The target was a YARHG domain-containing protein from Devosia: MLRGFVLTLALLAGTGAAMANCYEGLGCDDSAYFSKPQLRQLSCQSLWEVRNMIYQQNGYCFQSDRARKVFSNAGCWINDQGAVKLNVYERKNVATIAEVEKSRGCN

The starting binder was a nanobody: QVQLQESGGGLVQAGGSLRLSCAASERSFNFYTVGWFRQAPGREREFLAQISRSGSTTYYAESVKDRTTISRDNAKNTVYLEMNNLNADDTGIYFCAAKLTISGPEESNYNYWGQGTQVTVSS

Modelled complex:
Amino acid sequence: MLRGFVLTLALLAGTGAAMANCYEGLGCDDSAYFSKPQLRQLSCQSLWEVRNMIYQQNGYCFQSDRARKVFSNAGCWINDQGAVKLNVYERKNVATIAEVEKSRGCN
Amino acid sequence: QVQLQESGGGLVQAGGSLRLSCAASERSFNFYTVGWFRQAPGREREFLAQISRSGSTTYYAESVKDRTTISRDNAKNTVYLEMNNLNADDTGIYFCAAKLTISGPEESNYNYWGQGTQVTVSS
Repeated sequence: MLRGFVLTLALLAGTGAAMANCYEGLGCDDSAYFSKPQLRQLSCQSLWEVRNMIYQQNGYCFQSDRARKVFSNAGCWINDQGAVKLNVYERKNVATIAEVEKSRGCN
Repeated sequence: QVQLQESGGGLVQAGGSLRLSCAASERSFNFYTVGWFRQAPGREREFLAQISRSGSTTYYAESVKDRTTISRDNAKNTVYLEMNNLNADDTGIYFCAAKLTISGPEESNYNYWGQGTQVTVSS
């Protein structure tokens, strides 16, 4: 059945599609704006992880030893963090998380 | 870094219950979804249960849901697993694991793992 050829590809793509990172109380990082009150409940480590998961989802190849211990570079393709394409939600969320990290002294 | 420690393992009589605890050294543990897994000798590690950071959402493997309860006490930074009516097939190493996302139960979704605690069910 000729449609089976196309349907097989669609089924694999549909089941294998990467999902956005979604968090209880925050929402999904590519389709909701994270609230500062909710982010302030996170630890410095968790804030750092949530922010970097946005880059991981978008193909970033982590360079630091700290990041490589937590995140896999399998399948990454972008070595320059500034070249990572982020949508409007992701850009705002990175900025908001960084603001909370700074206000918490997470340096 | 989140470092997880299981406790409560040991020898249990068939028909009895197990009560395991998973604790971490940091209060940030309360922000993680926590799951329990087990690995019987010669088998792949299997999912048992997970609980959201607030405790409001739980998810259980179908094979154990009738006799298993996962719970948490965020004041104590601790997650618990209770399983009743044990049998020999429940023998294995029990692991707790943690993740930030509300992703599905696959072990590849979990970023932090405890060392495991042995549970042995005597006949």

The site combined a target loop bearing C22, Y23 and E24 with a mostly helical stretch running from Q41 to E49. The nanobody's CDR1 lay against that stretch, CDR2 hydrogen-bonded to the target's E24, and CDR3 reached both parts. Residues are numbered sequentially along each chain, without an antibody numbering scheme. All structures and effects on binding were computed, and none was tested by experiment. Each round was compared with the reference, the best design up to that point.

The first round changed L to Q at position 100 in CDR3, and the predicted effect was strongly negative. The leucine had rested against the target's Y23, S46 and E49, whereas the variant could not be placed reliably. A polar amide was probably a poor replacement for a hydrocarbon side chain beside the tyrosine ring.

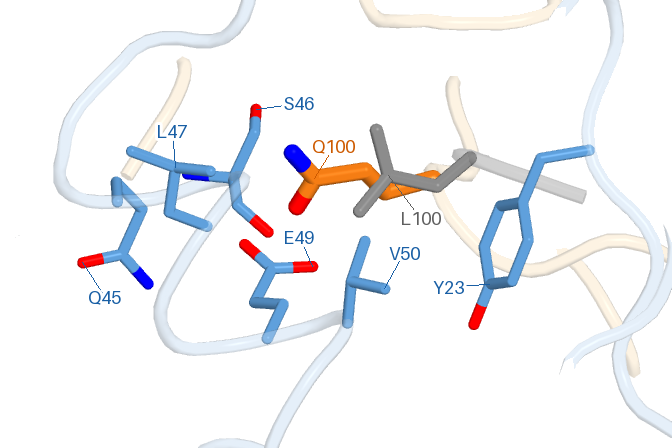
L to Q at position 100, overlaid on the earlier pose near the target's Y23, S46 and E49, with the old side chain gray, the new one orange and target residues blue. These views use one predicted model apiece and draw its polar contacts as dashes; the discussion ignores those that don't recur across predictions.

Substituting I to W at position 102 in CDR3 was predicted to destabilize the complex severely. The isoleucine had lain along the target's C22, Y23 and E24, with a main-chain hydrogen bond to the backbone of C22. No dependable binding mode emerged with tryptophan, whose indole may have been too large for so close an approach.

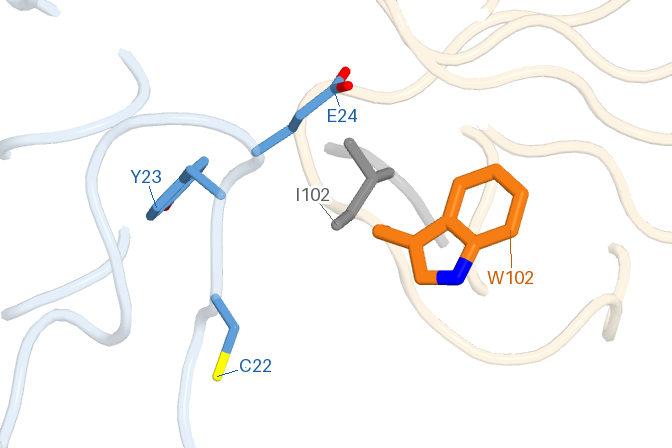
I to W at position 102, with the target's C22, Y23 and E24.

The next round combined Y to R at position 32, L to G at position 100 and Y to H at position 112, with a strongly negative predicted effect. All three original residues had contacted the target's E49, the tyrosines through hydrogen bonds. The variant's pose was uncertain, and the loss could not be assigned to any one substitution.

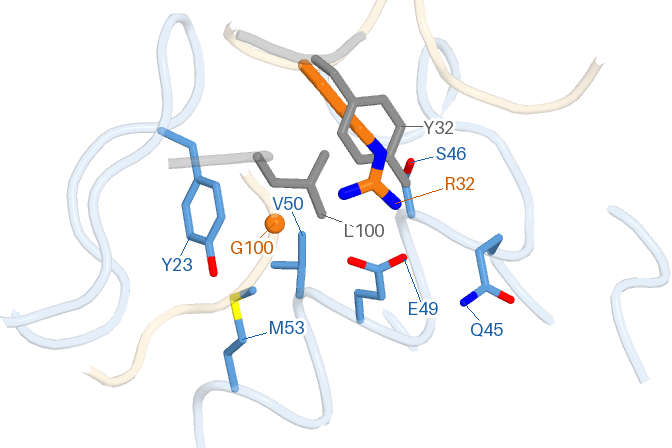
L to G at position 100 and Y to R at position 32, overlaid on the earlier pose near the target's Y23, S46 and E49.

On its own, Y to V at position 32 in CDR1 was predicted to destabilize the complex. The tyrosine had hydrogen-bonded to the target's S46 and E49, and the valine variant had no well-defined pose. Because valine lacks both the ring and the hydroxyl, this round did not distinguish their contributions.

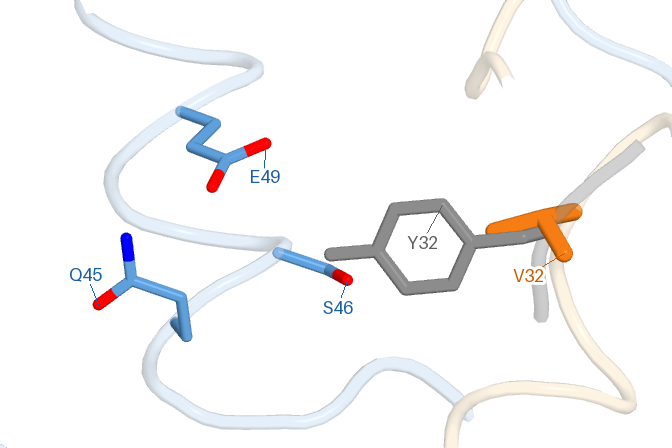
Y to V at position 32, with the target's Q45, S46 and E49.

For N to R at position 111 in CDR3, the predicted effect was positive. Asparagine had only grazed the target's M53 and V70. Arginine formed a salt bridge with the target's E49, hydrogen-bonded to the backbone of V70 and leaned on F71, suggesting that both its length and its charge suited the site. The binder's R53 also gained a hydrogen bond to the target's Q41. This variant became the reference.

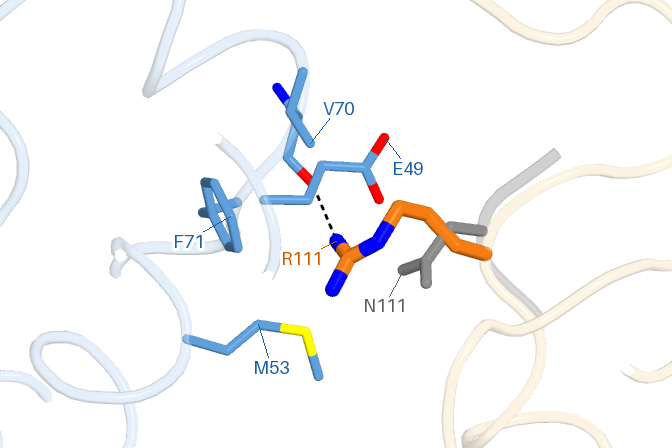
N to R at position 111, with the target's E49, M53, V70 and F71.

A change of S to M at position 28 in CDR1 had a negative predicted effect. Serine had scarcely reached the target's S43, while methionine settled against Q41, L42 and S43. The added contact did not account for the outcome, and serine was kept.

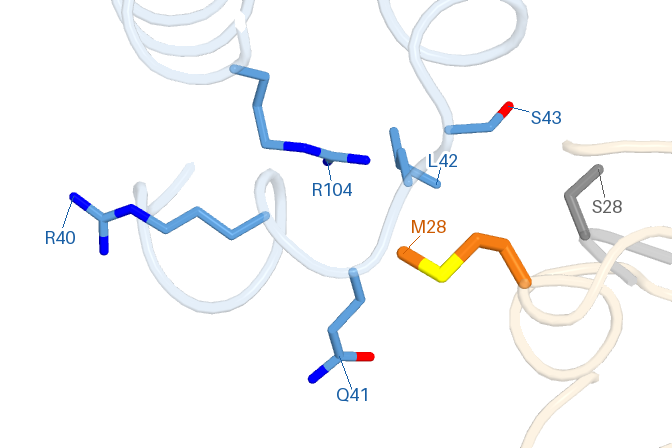
S to M at position 28, with the target's Q41, L42 and S43.

Replacing R with P at position 53 in CDR2 was predicted to stabilize the complex. Proline stayed against the target's E24 but gave up the arginine residue's backbone hydrogen bond to it, along with the bond to Q41. Meanwhile the binder's S52 and S56 picked up hydrogen bonds to E24. The rigid ring may have held the loop in a shape that presented these serines to the carboxylate. The proline variant took over as the reference.

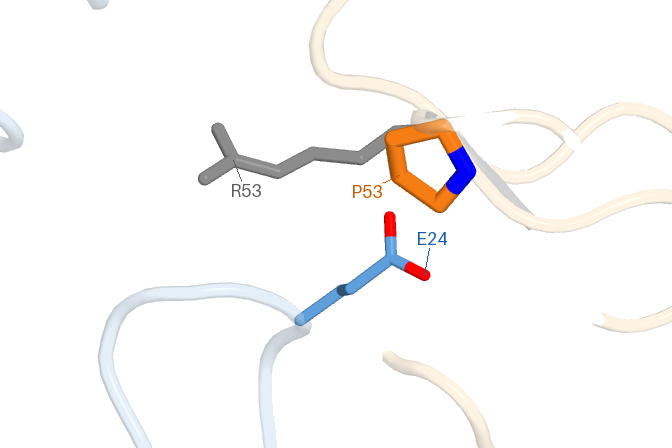
R to P at position 53 beside the target's E24, with the old binder overlaid on the new pose.

With I to S at position 102, the predicted effect was negative. Serine preserved the main-chain bond to the target's C22 and added a hydrogen bond to that residue's backbone, but the isoleucine's packing against C22 and E24 was lost. Together with the tryptophan result, this suggested a need for a nonpolar side chain of moderate size.

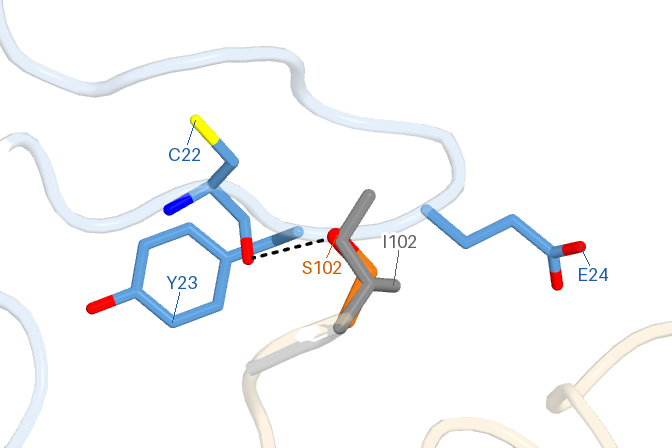
I to S at position 102, with the target's C22, Y23 and E24.

T to H at position 101 in CDR3 was predicted to destabilize the complex greatly. Threonine had sat against the target's Y23, and histidine touched both Y23 and M53. The contacts alone offered no explanation, although the larger ring may have been awkward to accommodate there.

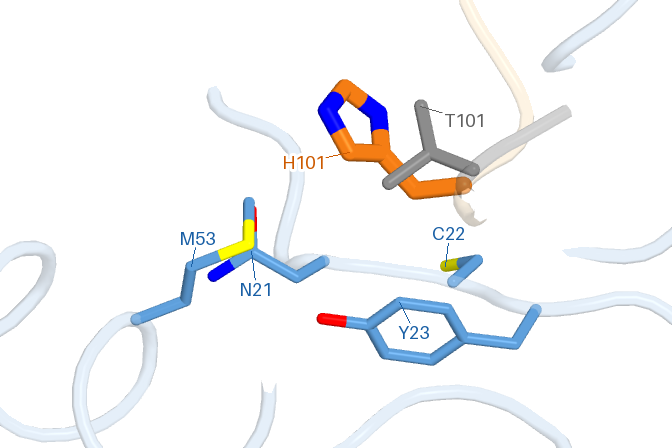
T to H at position 101, with the target's N21, C22, Y23 and M53.

The predicted effect of Y to F at position 32 was positive. In the reference, the tyrosine still hydrogen-bonded to the target's S46, which phenylalanine only brushed. The hydroxyl therefore appeared dispensable, and the earlier valine result pointed to the ring as the useful part, though the contacts left the gain itself unexplained. F32 was carried into the new reference.

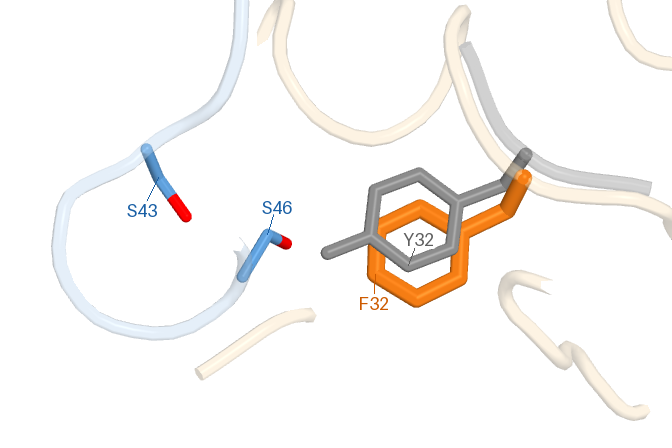
Y to F at position 32, with the target's S43 and S46.

Changing S to N at position 52 in CDR2 was predicted to destabilize the complex. Asparagine kept a hydrogen bond to the target's E24 and also pressed against it, and the binder's I102 gained contact with the target's Y23. However, the binder's S56 lost its bond to E24, so the larger amide may have disturbed the arrangement of serines around the carboxylate.

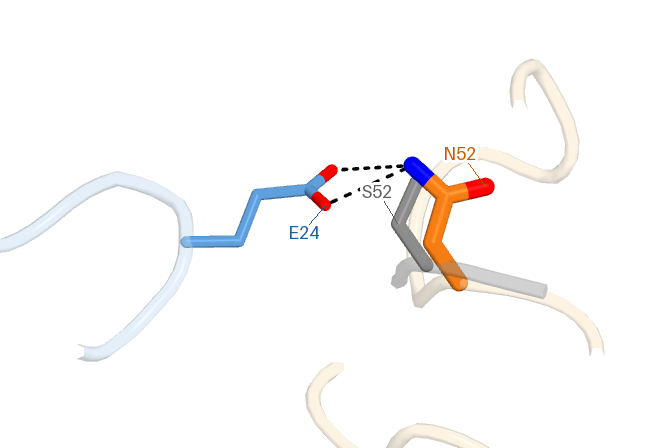
S to N at position 52, with the target's E24.

For S to E at position 108 in CDR3, the predicted effect was essentially neutral. Neither residue made lasting contact with the target, consistent with a position outside the interface. The reference retained serine.

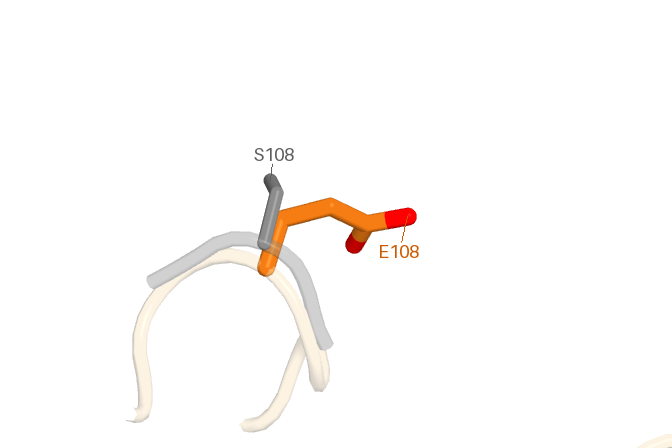
S to E at position 108, with no target residue near enough to be drawn.

Shortening the side chain from L to V at position 100 had a negative predicted effect. Valine still met the target's Y23 and E49 but no longer reached S46. Since glutamine had also fared poorly, the position seemed to need both the reach and the nonpolar character of leucine.

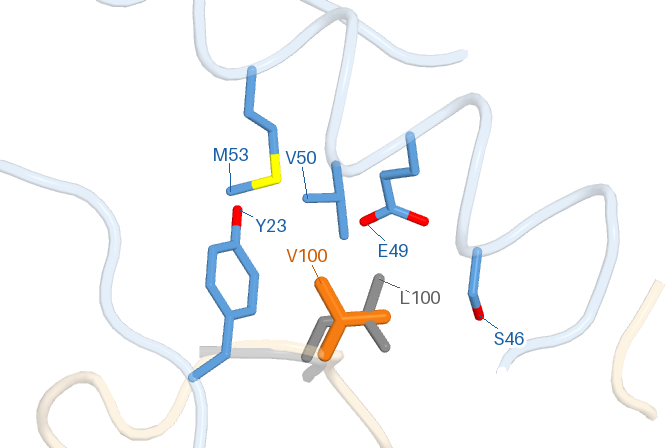
L to V at position 100, with the target's Y23, S46 and E49.

F to G at position 32 was predicted to destabilize the complex substantially. The phenylalanine's light touch on the target's S46 disappeared, the binder shifted, and its R111 no longer packed against the target's E49. Despite making little direct contact, the aromatic ring probably supported the binding loops, a role that neither glycine nor valine could fill.

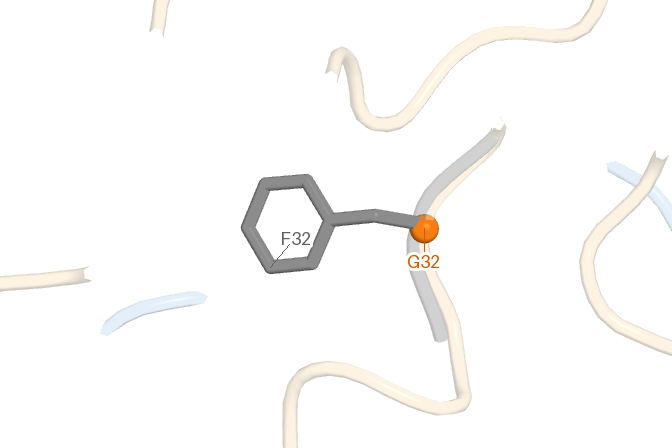
F to G at position 32, with the old binder overlaid on the new pose and no target residue near enough to be drawn.

Another round joined F to L at position 31, P to H at position 53 and S to N at position 54, and the predicted effect was strongly negative. The binder's F31 had covered the target's Q41 and L42, while its P53 and S54 had engaged E24. The variant yielded no trustworthy pose. With CDR1 and CDR2 altered together, the individual effects remained unknown.

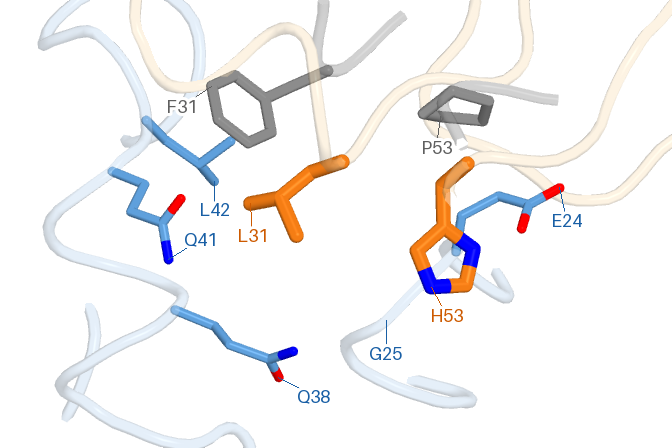
F to L at position 31 and P to H at position 53, with the target's E24, Q41 and L42.

Reverting R to N at position 111 was predicted to destabilize the complex sharply. The salt bridge to the target's E49 and the packing on E49 and V70 vanished, leaving only a glancing contact with M53. This supported the inference that a long, positively charged side chain anchored this side of the interface.

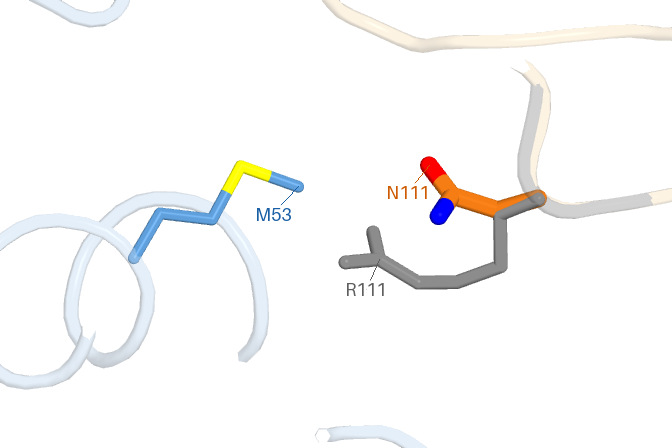
R to N at position 111 near the target's M53, with the old binder overlaid on the new pose.

Together, N to S at position 30, P to Y at position 105 and N to R at position 109 were predicted to stabilize the complex. None of the old residues had steadily contacted the target, and of the new ones only R109 came within reach, skimming the target's A20 and N21. Elsewhere, the binder's T101 gained packing on the target's N21, its I102 on Y23, and its S103 a hydrogen bond to the backbone of A20. CDR3 may have settled closer to the target loop, but no single substitution could be credited. All three entered the reference.

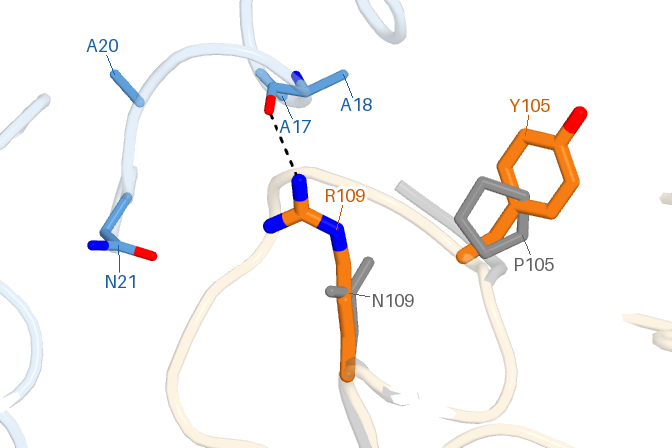
N to R at position 109 and P to Y at position 105 near the target's A20 and N21, with the old binder overlaid on the new pose.

That reference was the best design overall, carrying S30, F32, P53, Y105, R109 and R111. Its interface was modeled with confidence, and it was predicted to form a much more stable complex than the starting nanobody.

Its sequence was: QVQLQESGGGLVQAGGSLRLSCAASERSFSFFTVGWFRQAPGREREFLAQISPSGSTTYYAESVKDRTTISRDNAKNTVYLEMNNLNADDTGIYFCAAKLTISGYEESRYRYWGQGTQVTVSS

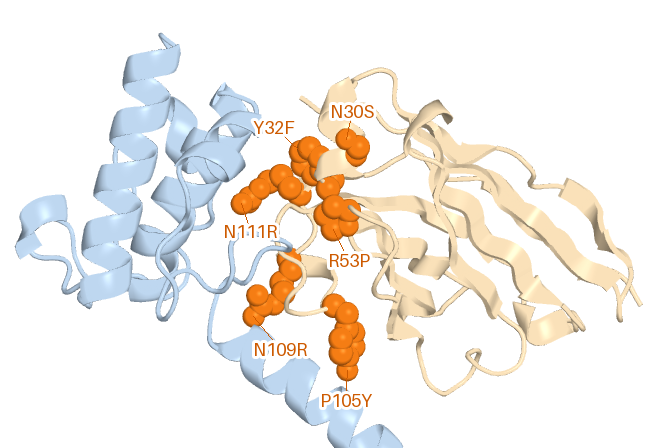
The whole final complex, with the target pale blue, the binder pale orange and side chains that differ from the start shown as orange spheres.

Against this target, the predictions favored a closely fitted CDR3: leucine at position 100 over the target's Y23, S46 and E49, a compact threonine at 101, and isoleucine at 102, backbone-bonded to the target's C22. They also favored matching each of the site's two glutamates with suitable partners. The target's E49 took a salt bridge from the binder's R111 and a hydrogen bond from its Y112, while the target's E24 took hydrogen bonds from small serines at 52, 54 and 56, beside proline at 53. In CDR1, the preferred design kept F31 against the target's Q41 and L42 and an aromatic ring at 32, where phenylalanine outdid tyrosine.

The predictions disfavored a shorter or polar residue at binder position 100, a bulkier one at 52, 101 or 102, serine at 102, loss of the ring at 32 and loss of the arginine at 111. Extra contact was not in itself a predicted benefit, as methionine at 28 and histidine at 101 showed.